Student: A tryptophan, with its broad aromatic ring, stands out on a loop at this site. It belongs to the phage gp6-like head-tail connector protein from Rhodoblastus acidophilus, and a 63-residue minibinder is set against it.

Target: MITVIEKASGQNLTTLATVLDELDASMDDSARLDRLIASVSSTIARFCNRTFALERVVETFDLSLRTDKLVLSRWPVTEVVSVMINGDTLAPSAWKLGVDGVVYLALPYLGVVEVDYRAGYVLPDSTDRTLPADIEQAALKLINLEWSSRGRDPLLRSEIVEGIGRTDYQVGGVAMPADVASLLAPYVLPGVA

Starting binder: MREQLEQLREEYQQLRLEFRRALFSGKLFNGDPDEAEAIHARFMARFKQLEEQIRELERELAQ

A model of the two together, with the target as the first chain:
Amino acid sequence: MITVIEKASGQNLTTLATVLDELDASMDDSARLDRLIASVSSTIARFCNRTFALERVVETFDLSLRTDKLVLSRWPVTEVVSVMINGDTLAPSAWKLGVDGVVYLALPYLGVVEVDYRAGYVLPDSTDRTLPADIEQAALKLINLEWSSRGRDPLLRSEIVEGIGRTDYQVGGVAMPADVASLLAPYVLPGVA
Amino acid sequence: MREQLEQLREEYQQLRLEFRRALFSGKLFNGDPDEAEAIHARFMARFKQLEEQIRELERELAQ
């Protein structure tokens, strides 16, 4: 179980400035582009089954077998703040964060473990960004695809509503294009059990 | 049946560890892109299979 205790300021995988430059678009379209950036970012997060933005979270483990390795669900892990077992905070010497994002416990434990940690990427709206370029490229490809379909014939849109199996250029609910899916594949996480 | 569920949950955690180590080692990202995609797809298939087995047992135990 994961509880977010410090949310990111936003979830956008690219910036308006980058999109305006990429599309050679006008500031007159900024409101539409802002909505498109948010929609595409949300679609990519759903496709990858994850949150990309750096956030502070508490993850709870209910250990039924003695366990000395905790694989944290959010990745990449930048900092572990504390580890609590059965209501008692462990001394920092009782655990360490591996470079693999796994918390190694000095002793195996049973019961309820709570890990307070920071994980994710600093998004492109920050000068300290860490978001992989492949993810932003995927966002820009989807934005460009949707933007280039603007002004399509209203009769074509009507046919799409009436016809089954026609291509839907809306980001939500449409199959991911193959080249975008390939860029995102290494970042897709397993589904929630 | 409860012991089988605990075993599957342990296998799921071992698979999560294996996947994390593959990601960290760079083998998923630093080699041939087609090979990396195939390795990732095999992990996702293994996860899907275990998740389904766990859900099935959880439904049976809830009855």

How is each candidate judged?

Tutor: Every structure and outcome comes from prediction, with nothing measured in a lab. Each candidate carries substitutions in the binder and is compared with the parent, the best design so far.

Student: What does Y12Q do in the first helix?

Tutor: It is expected to hurt, so the parent stays. The binder's Tyr12 hydrogen-bonds to the backbone of the target's Gly191. Glutamine is shorter and may not reach, but the candidate has no reliable predicted pose to check.

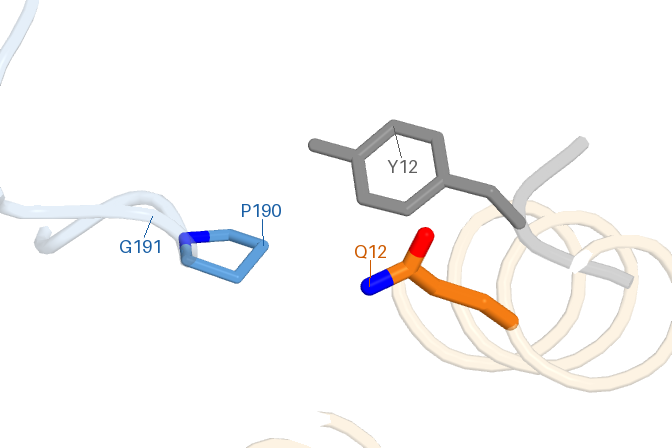
Y12Q near the target's Pro190 and Gly191, with the old side chain gray, the new one orange and target residues blue. Throughout, dashed lines are the polar contacts of just the one model drawn; a bond that most other predictions lack is treated as absent in the text.

Student: How about R20K, F47R and E51R together?

Tutor: They are expected to hurt and are dropped. The binder's Arg20 lies against the target's Val71, Trp75 and Asp100 and hydrogen-bonds to the backbone of Leu72 and Gly101. On the second helix, Phe47 and Glu51 meet the target's Pro190 and Gly191. Two arginines may suit that uncharged stretch poorly, but the placement is uncertain and no single substitution can be blamed.

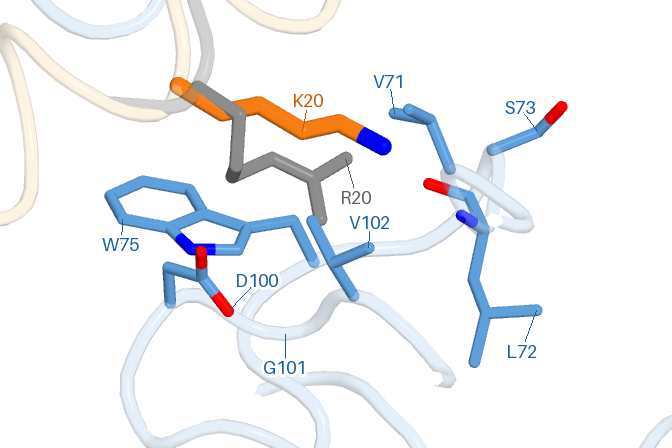
R20K, laid onto the parent's pose, with the target's Val71, Trp75 and Asp100 among the residues drawn.

Student: And L28F, in the loop between the helices?

Tutor: That is expected to help, and it becomes the parent. The binder's Leu28 has no consistent contact, while phenylalanine just grazes the target's Pro186. Aromatic rings sit well against proline, though so light a touch hardly explains the gain.

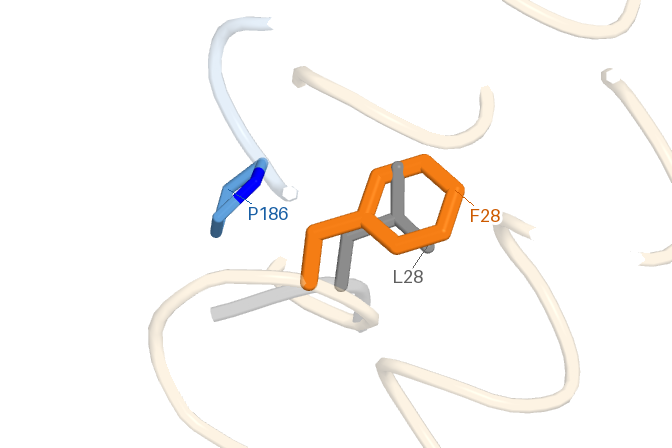
L28F beside the target's Pro186.

Student: What happens with L17E and R21K?

Tutor: The pair is expected to hurt badly and is set aside. The binder's Leu17 rests on the target's Val71 and Val102, and Arg21 hydrogen-bonds to the target's Tyr104. Glutamate would press a charge against two hydrophobic side chains, and lysine offers fewer hydrogen bonds than arginine. Either could matter, and no trustworthy pose emerges.

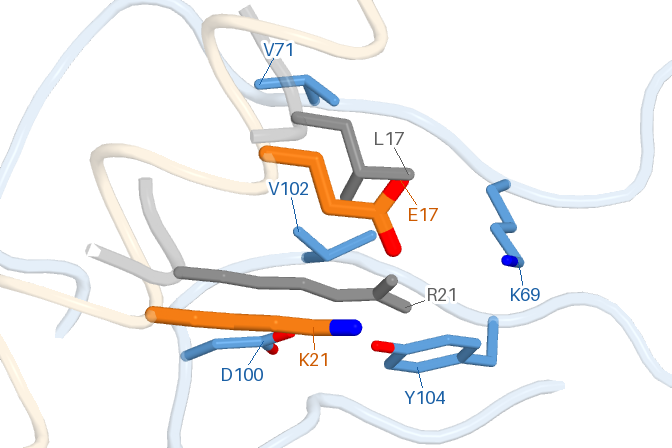
L17E and R21K near the target's Val71, Asp100, Val102 and Tyr104.

Student: What about R9K with R20A?

Tutor: Together they are expected to help, and both are carried forward. Binder position 9 makes no lasting contact either way. Ala20 gives up arginine's backbone hydrogen bonds and touches only the target's Trp75. Meanwhile the binder's Phe19 gains contact with the target's Trp75 and Leu189, and Arg21 settles against Asp100, although the binder's Phe29 and His40 lose their packing on Trp75 and Ala185, respectively. A small side chain may let the helix seat differently, but R20A is not tested alone.

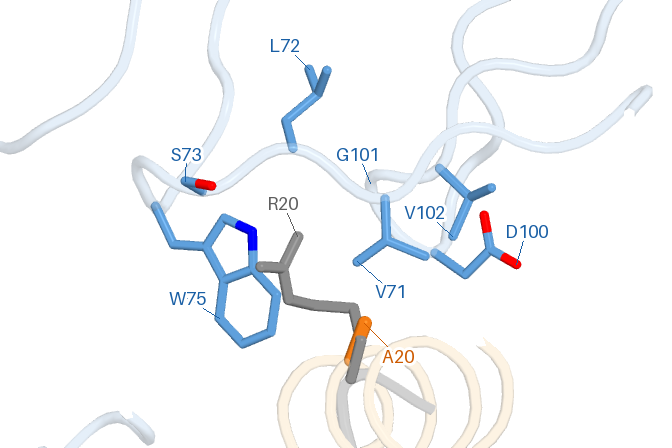
R20A with nearby target residues, including Val71, Trp75 and Asp100.

Student: Suppose R21M is combined with F29M.

Tutor: This is expected to hurt a great deal, so neither is kept. The binder's Met21 still lies against the target's Asp100, but loses the salt bridge to it and the hydrogen bond to Tyr104. Met29 keeps phenylalanine's contacts with the target's Pro186 and Tyr187, and the binder's Phe24 gains Trp75. The lost polar bonds are a plausible cause, though the missing ring could also count.

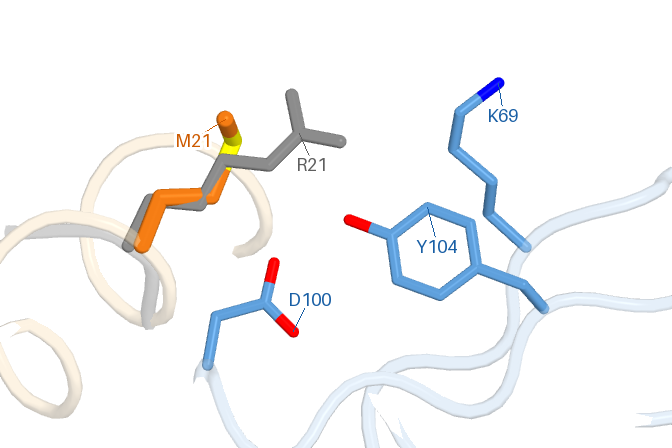
R21M near the target's Lys69, Asp100 and Tyr104.

Student: How does H40Q fare in the second helix?

Tutor: It is expected to hurt, and histidine stays. The binder's Gln40 preserves both hydrogen bonds to the backbone of the target's Ala185 and Val188, but its packing shifts from Pro186 and Val188 to Ala185. That suggests the flat ring contributes shape as well as polarity.

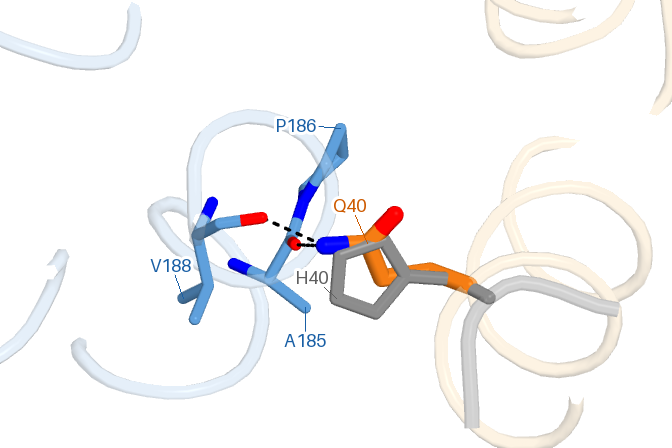
H40Q beside the target's Ala185, Pro186 and Val188.

Student: And valines at two positions, R16V and A20V?

Tutor: They are expected to hurt severely, leaving the parent unchanged. The binder's Arg16 lies along the target's Val71 and hydrogen-bonds to its backbone and to Ser73, bonds a valine side chain cannot make. Valine is also bulkier than Ala20 beside the target's Trp75, and less comfortable in a helix. Without a dependable pose, these remain possibilities.

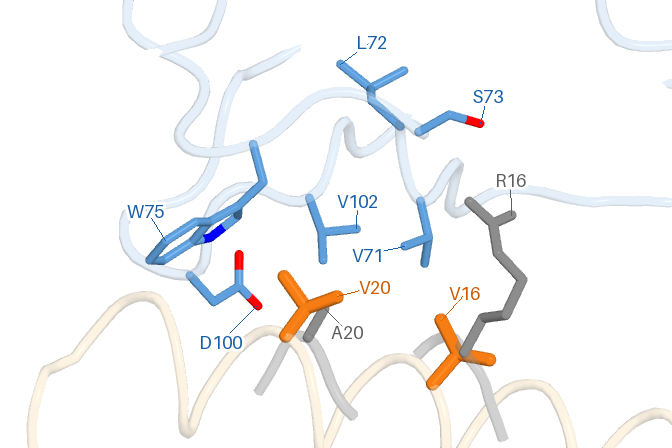
R16V and A20V near the target's Val71, Ser73 and Trp75.

Student: What does M44D do?

Tutor: On its own it is expected to hurt sharply, and it is discarded. The binder's Met44 nestles against the target's Leu189 and Pro190. Aspartate is short and charged, so it probably gives up that hydrophobic contact and is costly to bury. The prediction cannot place this candidate with confidence.

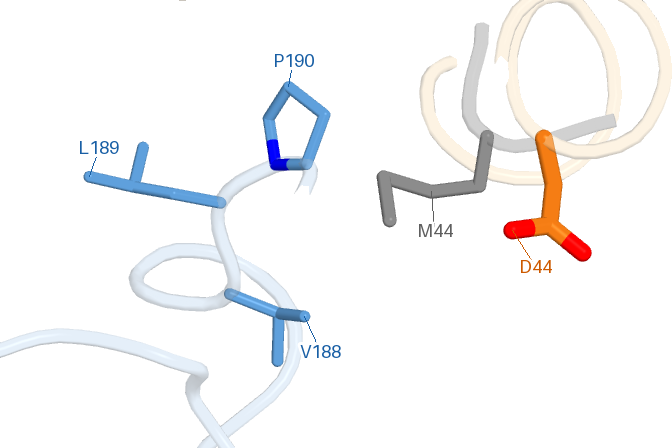
M44D by the target's Val188, Leu189 and Pro190.

Student: What about E10V with F47M?

Tutor: That combination is expected to hurt and is not kept. The binder's Val10 only brushes the target's Leu65, where glutamate packs properly, while Met47 still meets Pro190. The binder's Glu6 and Lys9 pick up Leu65, and Lys9 hydrogen-bonds to the target's Ser64. However, the binder's Tyr12 loses its bond to Gly191 and Phe19 loses Leu189. Gains on one side of the site may be outweighed by losses on the other.

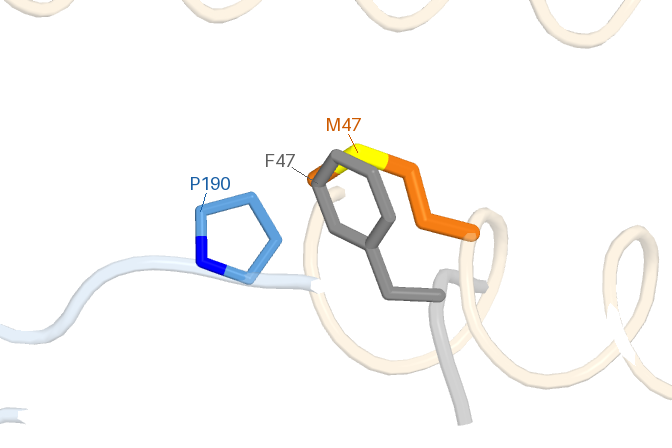
F47M against the target's Pro190.

Student: Does reversing a charge with E6K matter?

Tutor: It is expected to make no real difference, so the parent stands. The binder's Glu6 skims the target's Ser64, whereas lysine lies against Leu65. This peripheral position seems indifferent to the sign of the charge.

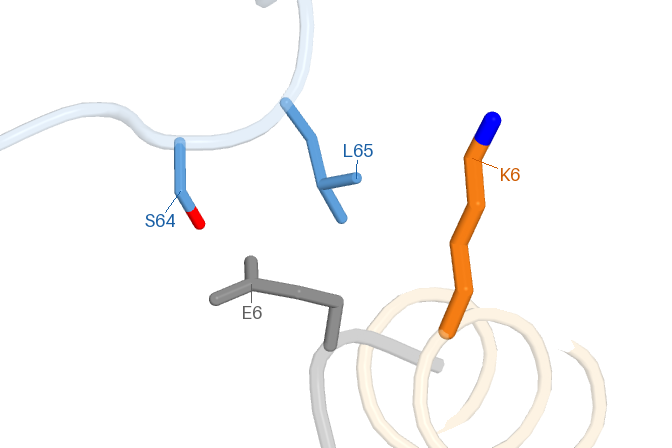
E6K near the target's Ser64 and Leu65.

Student: And adding a hydroxyl with F24Y?

Tutor: It is expected to help, giving a new parent. The binder's Phe24 touches only the target's Asp100. Tyrosine also contacts Trp75, Pro76 and Gly101, and hydrogen-bonds to the backbone of Val77, although the binder's Ala20 loses touch with Trp75. The hydroxyl probably anchors the ring where it can cover more of the target.

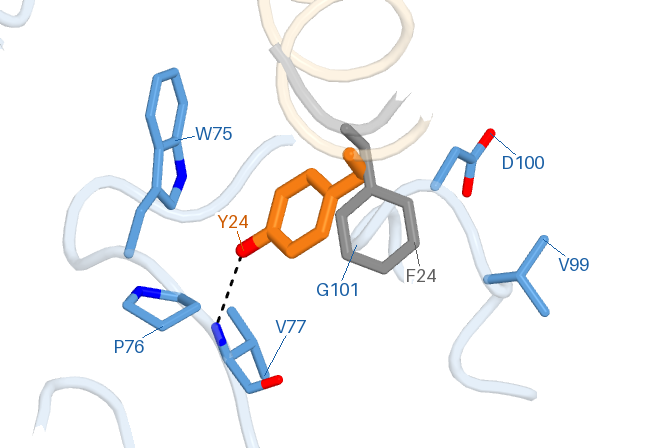
F24Y among the target's Trp75, Pro76, Val77, Asp100 and Gly101.

Student: How do L17P and L23R fare?

Tutor: They are expected to hurt greatly and are rejected. The binder's Leu17 covers the target's Val71 and Val102, and Leu23 leans on Trp75. Proline tends to break a helix, and arginine brings charge to a hydrophobic patch. No convincing pose remains to separate their effects.

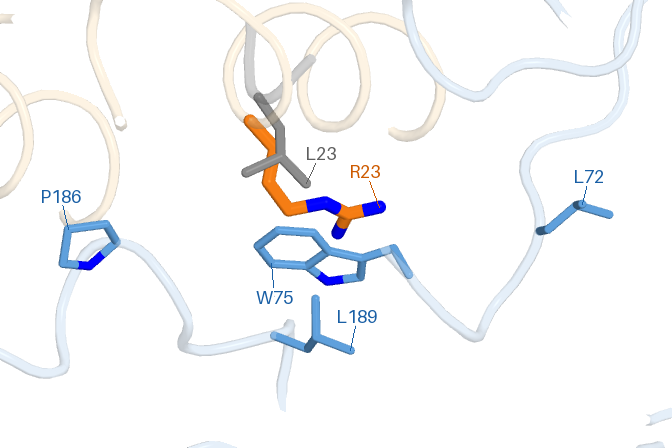
L23R near the target's Leu72, Trp75, Pro186 and Leu189.

Student: What about a hydrophobic side chain from E6L?

Tutor: The expected effect is neutral, and it is not adopted. The binder's Glu6 has no stable contact in this parent, and leucine only brushes the target's Ser64 and Leu65. As with lysine, the position is probably too exposed to matter much.

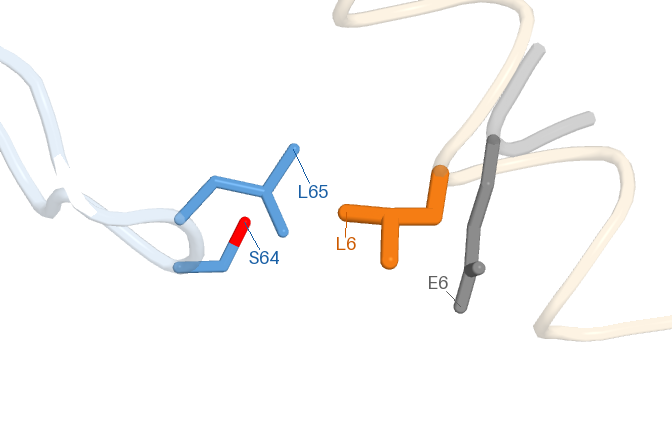
E6L near the target's Ser64 and Leu65.

Student: What comes of E10Q, P33K and E37L together?

Tutor: The trio is expected to help and becomes the parent. The binder's Gln10 keeps glutamate's contact with the target's Leu65, and position 33 stays clear of the target. Leu37 reaches the target's Pro186, where glutamate makes no regular contact, and the binder's Ala20 regains Trp75. The added hydrophobic packing is an appealing explanation, but the three share the credit.

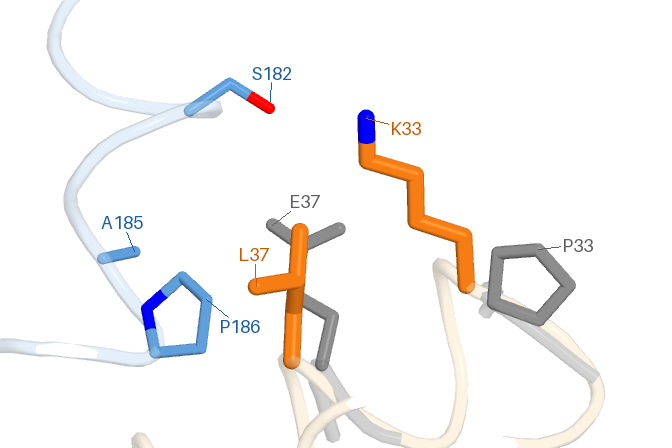
E37L and P33K, with the target's Ser182, Ala185 and Pro186.

Student: And D34E?

Tutor: It is expected to change little, so the parent stays. Neither side chain at binder position 34 holds a contact with the target, and the charge is the same.

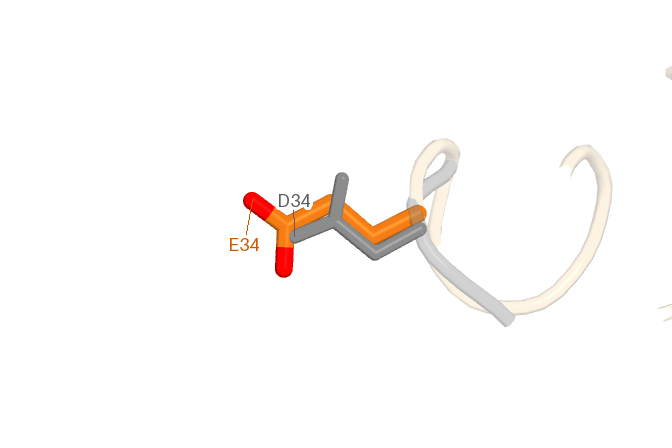
D34E, with no target residue close enough to be drawn.

Student: Which design is best overall?

Tutor: The one carrying R9K, E10Q, R20A, F24Y, L28F, P33K and E37L. It is predicted to be far better than the start, with a confidently modelled interface.

Final binder: MREQLEQLKQEYQQLRLEFARALYSGKFFNGDKDEALAIHARFMARFKQLEEQIRELERELAQ

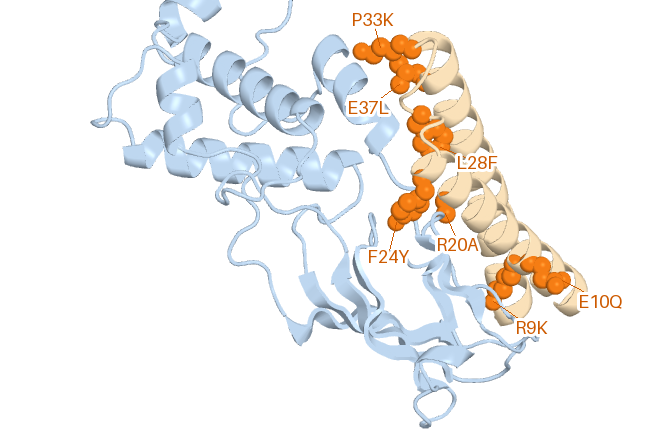
The whole final complex, with the target pale blue, the binder pale orange and side chains that differ from the start as orange spheres.

Student: So what does this target want from a binder?

Tutor: The predictions favor hydrophobic cover with well-placed polar anchors. Around the target's Trp75, they favor the binder's Phe19, Leu23 and a small Ala20, with Tyr24 bonding to the target's Val77 backbone. The binder's Leu17 covers the target's Val71 and Val102, flanked by Arg16, which bonds to the Val71 backbone, and Arg21, which pairs with the target's Asp100 and Tyr104.

Along the target's stretch from Ala185 to Pro190, they favor nonpolar side chains at binder positions 28, 29, 37, 44 and 47, and histidine at 40 for both packing and backbone hydrogen bonds. Tyrosine is preferred to glutamine at binder position 12, while 6 and 34 tolerate the changes tried.

They argue against a negative charge at binder position 44 and, less certainly because those substitutions come in groups, against charges at 17, 23 or 47, proline within the first helix, or losing the arginines at 16 and 21.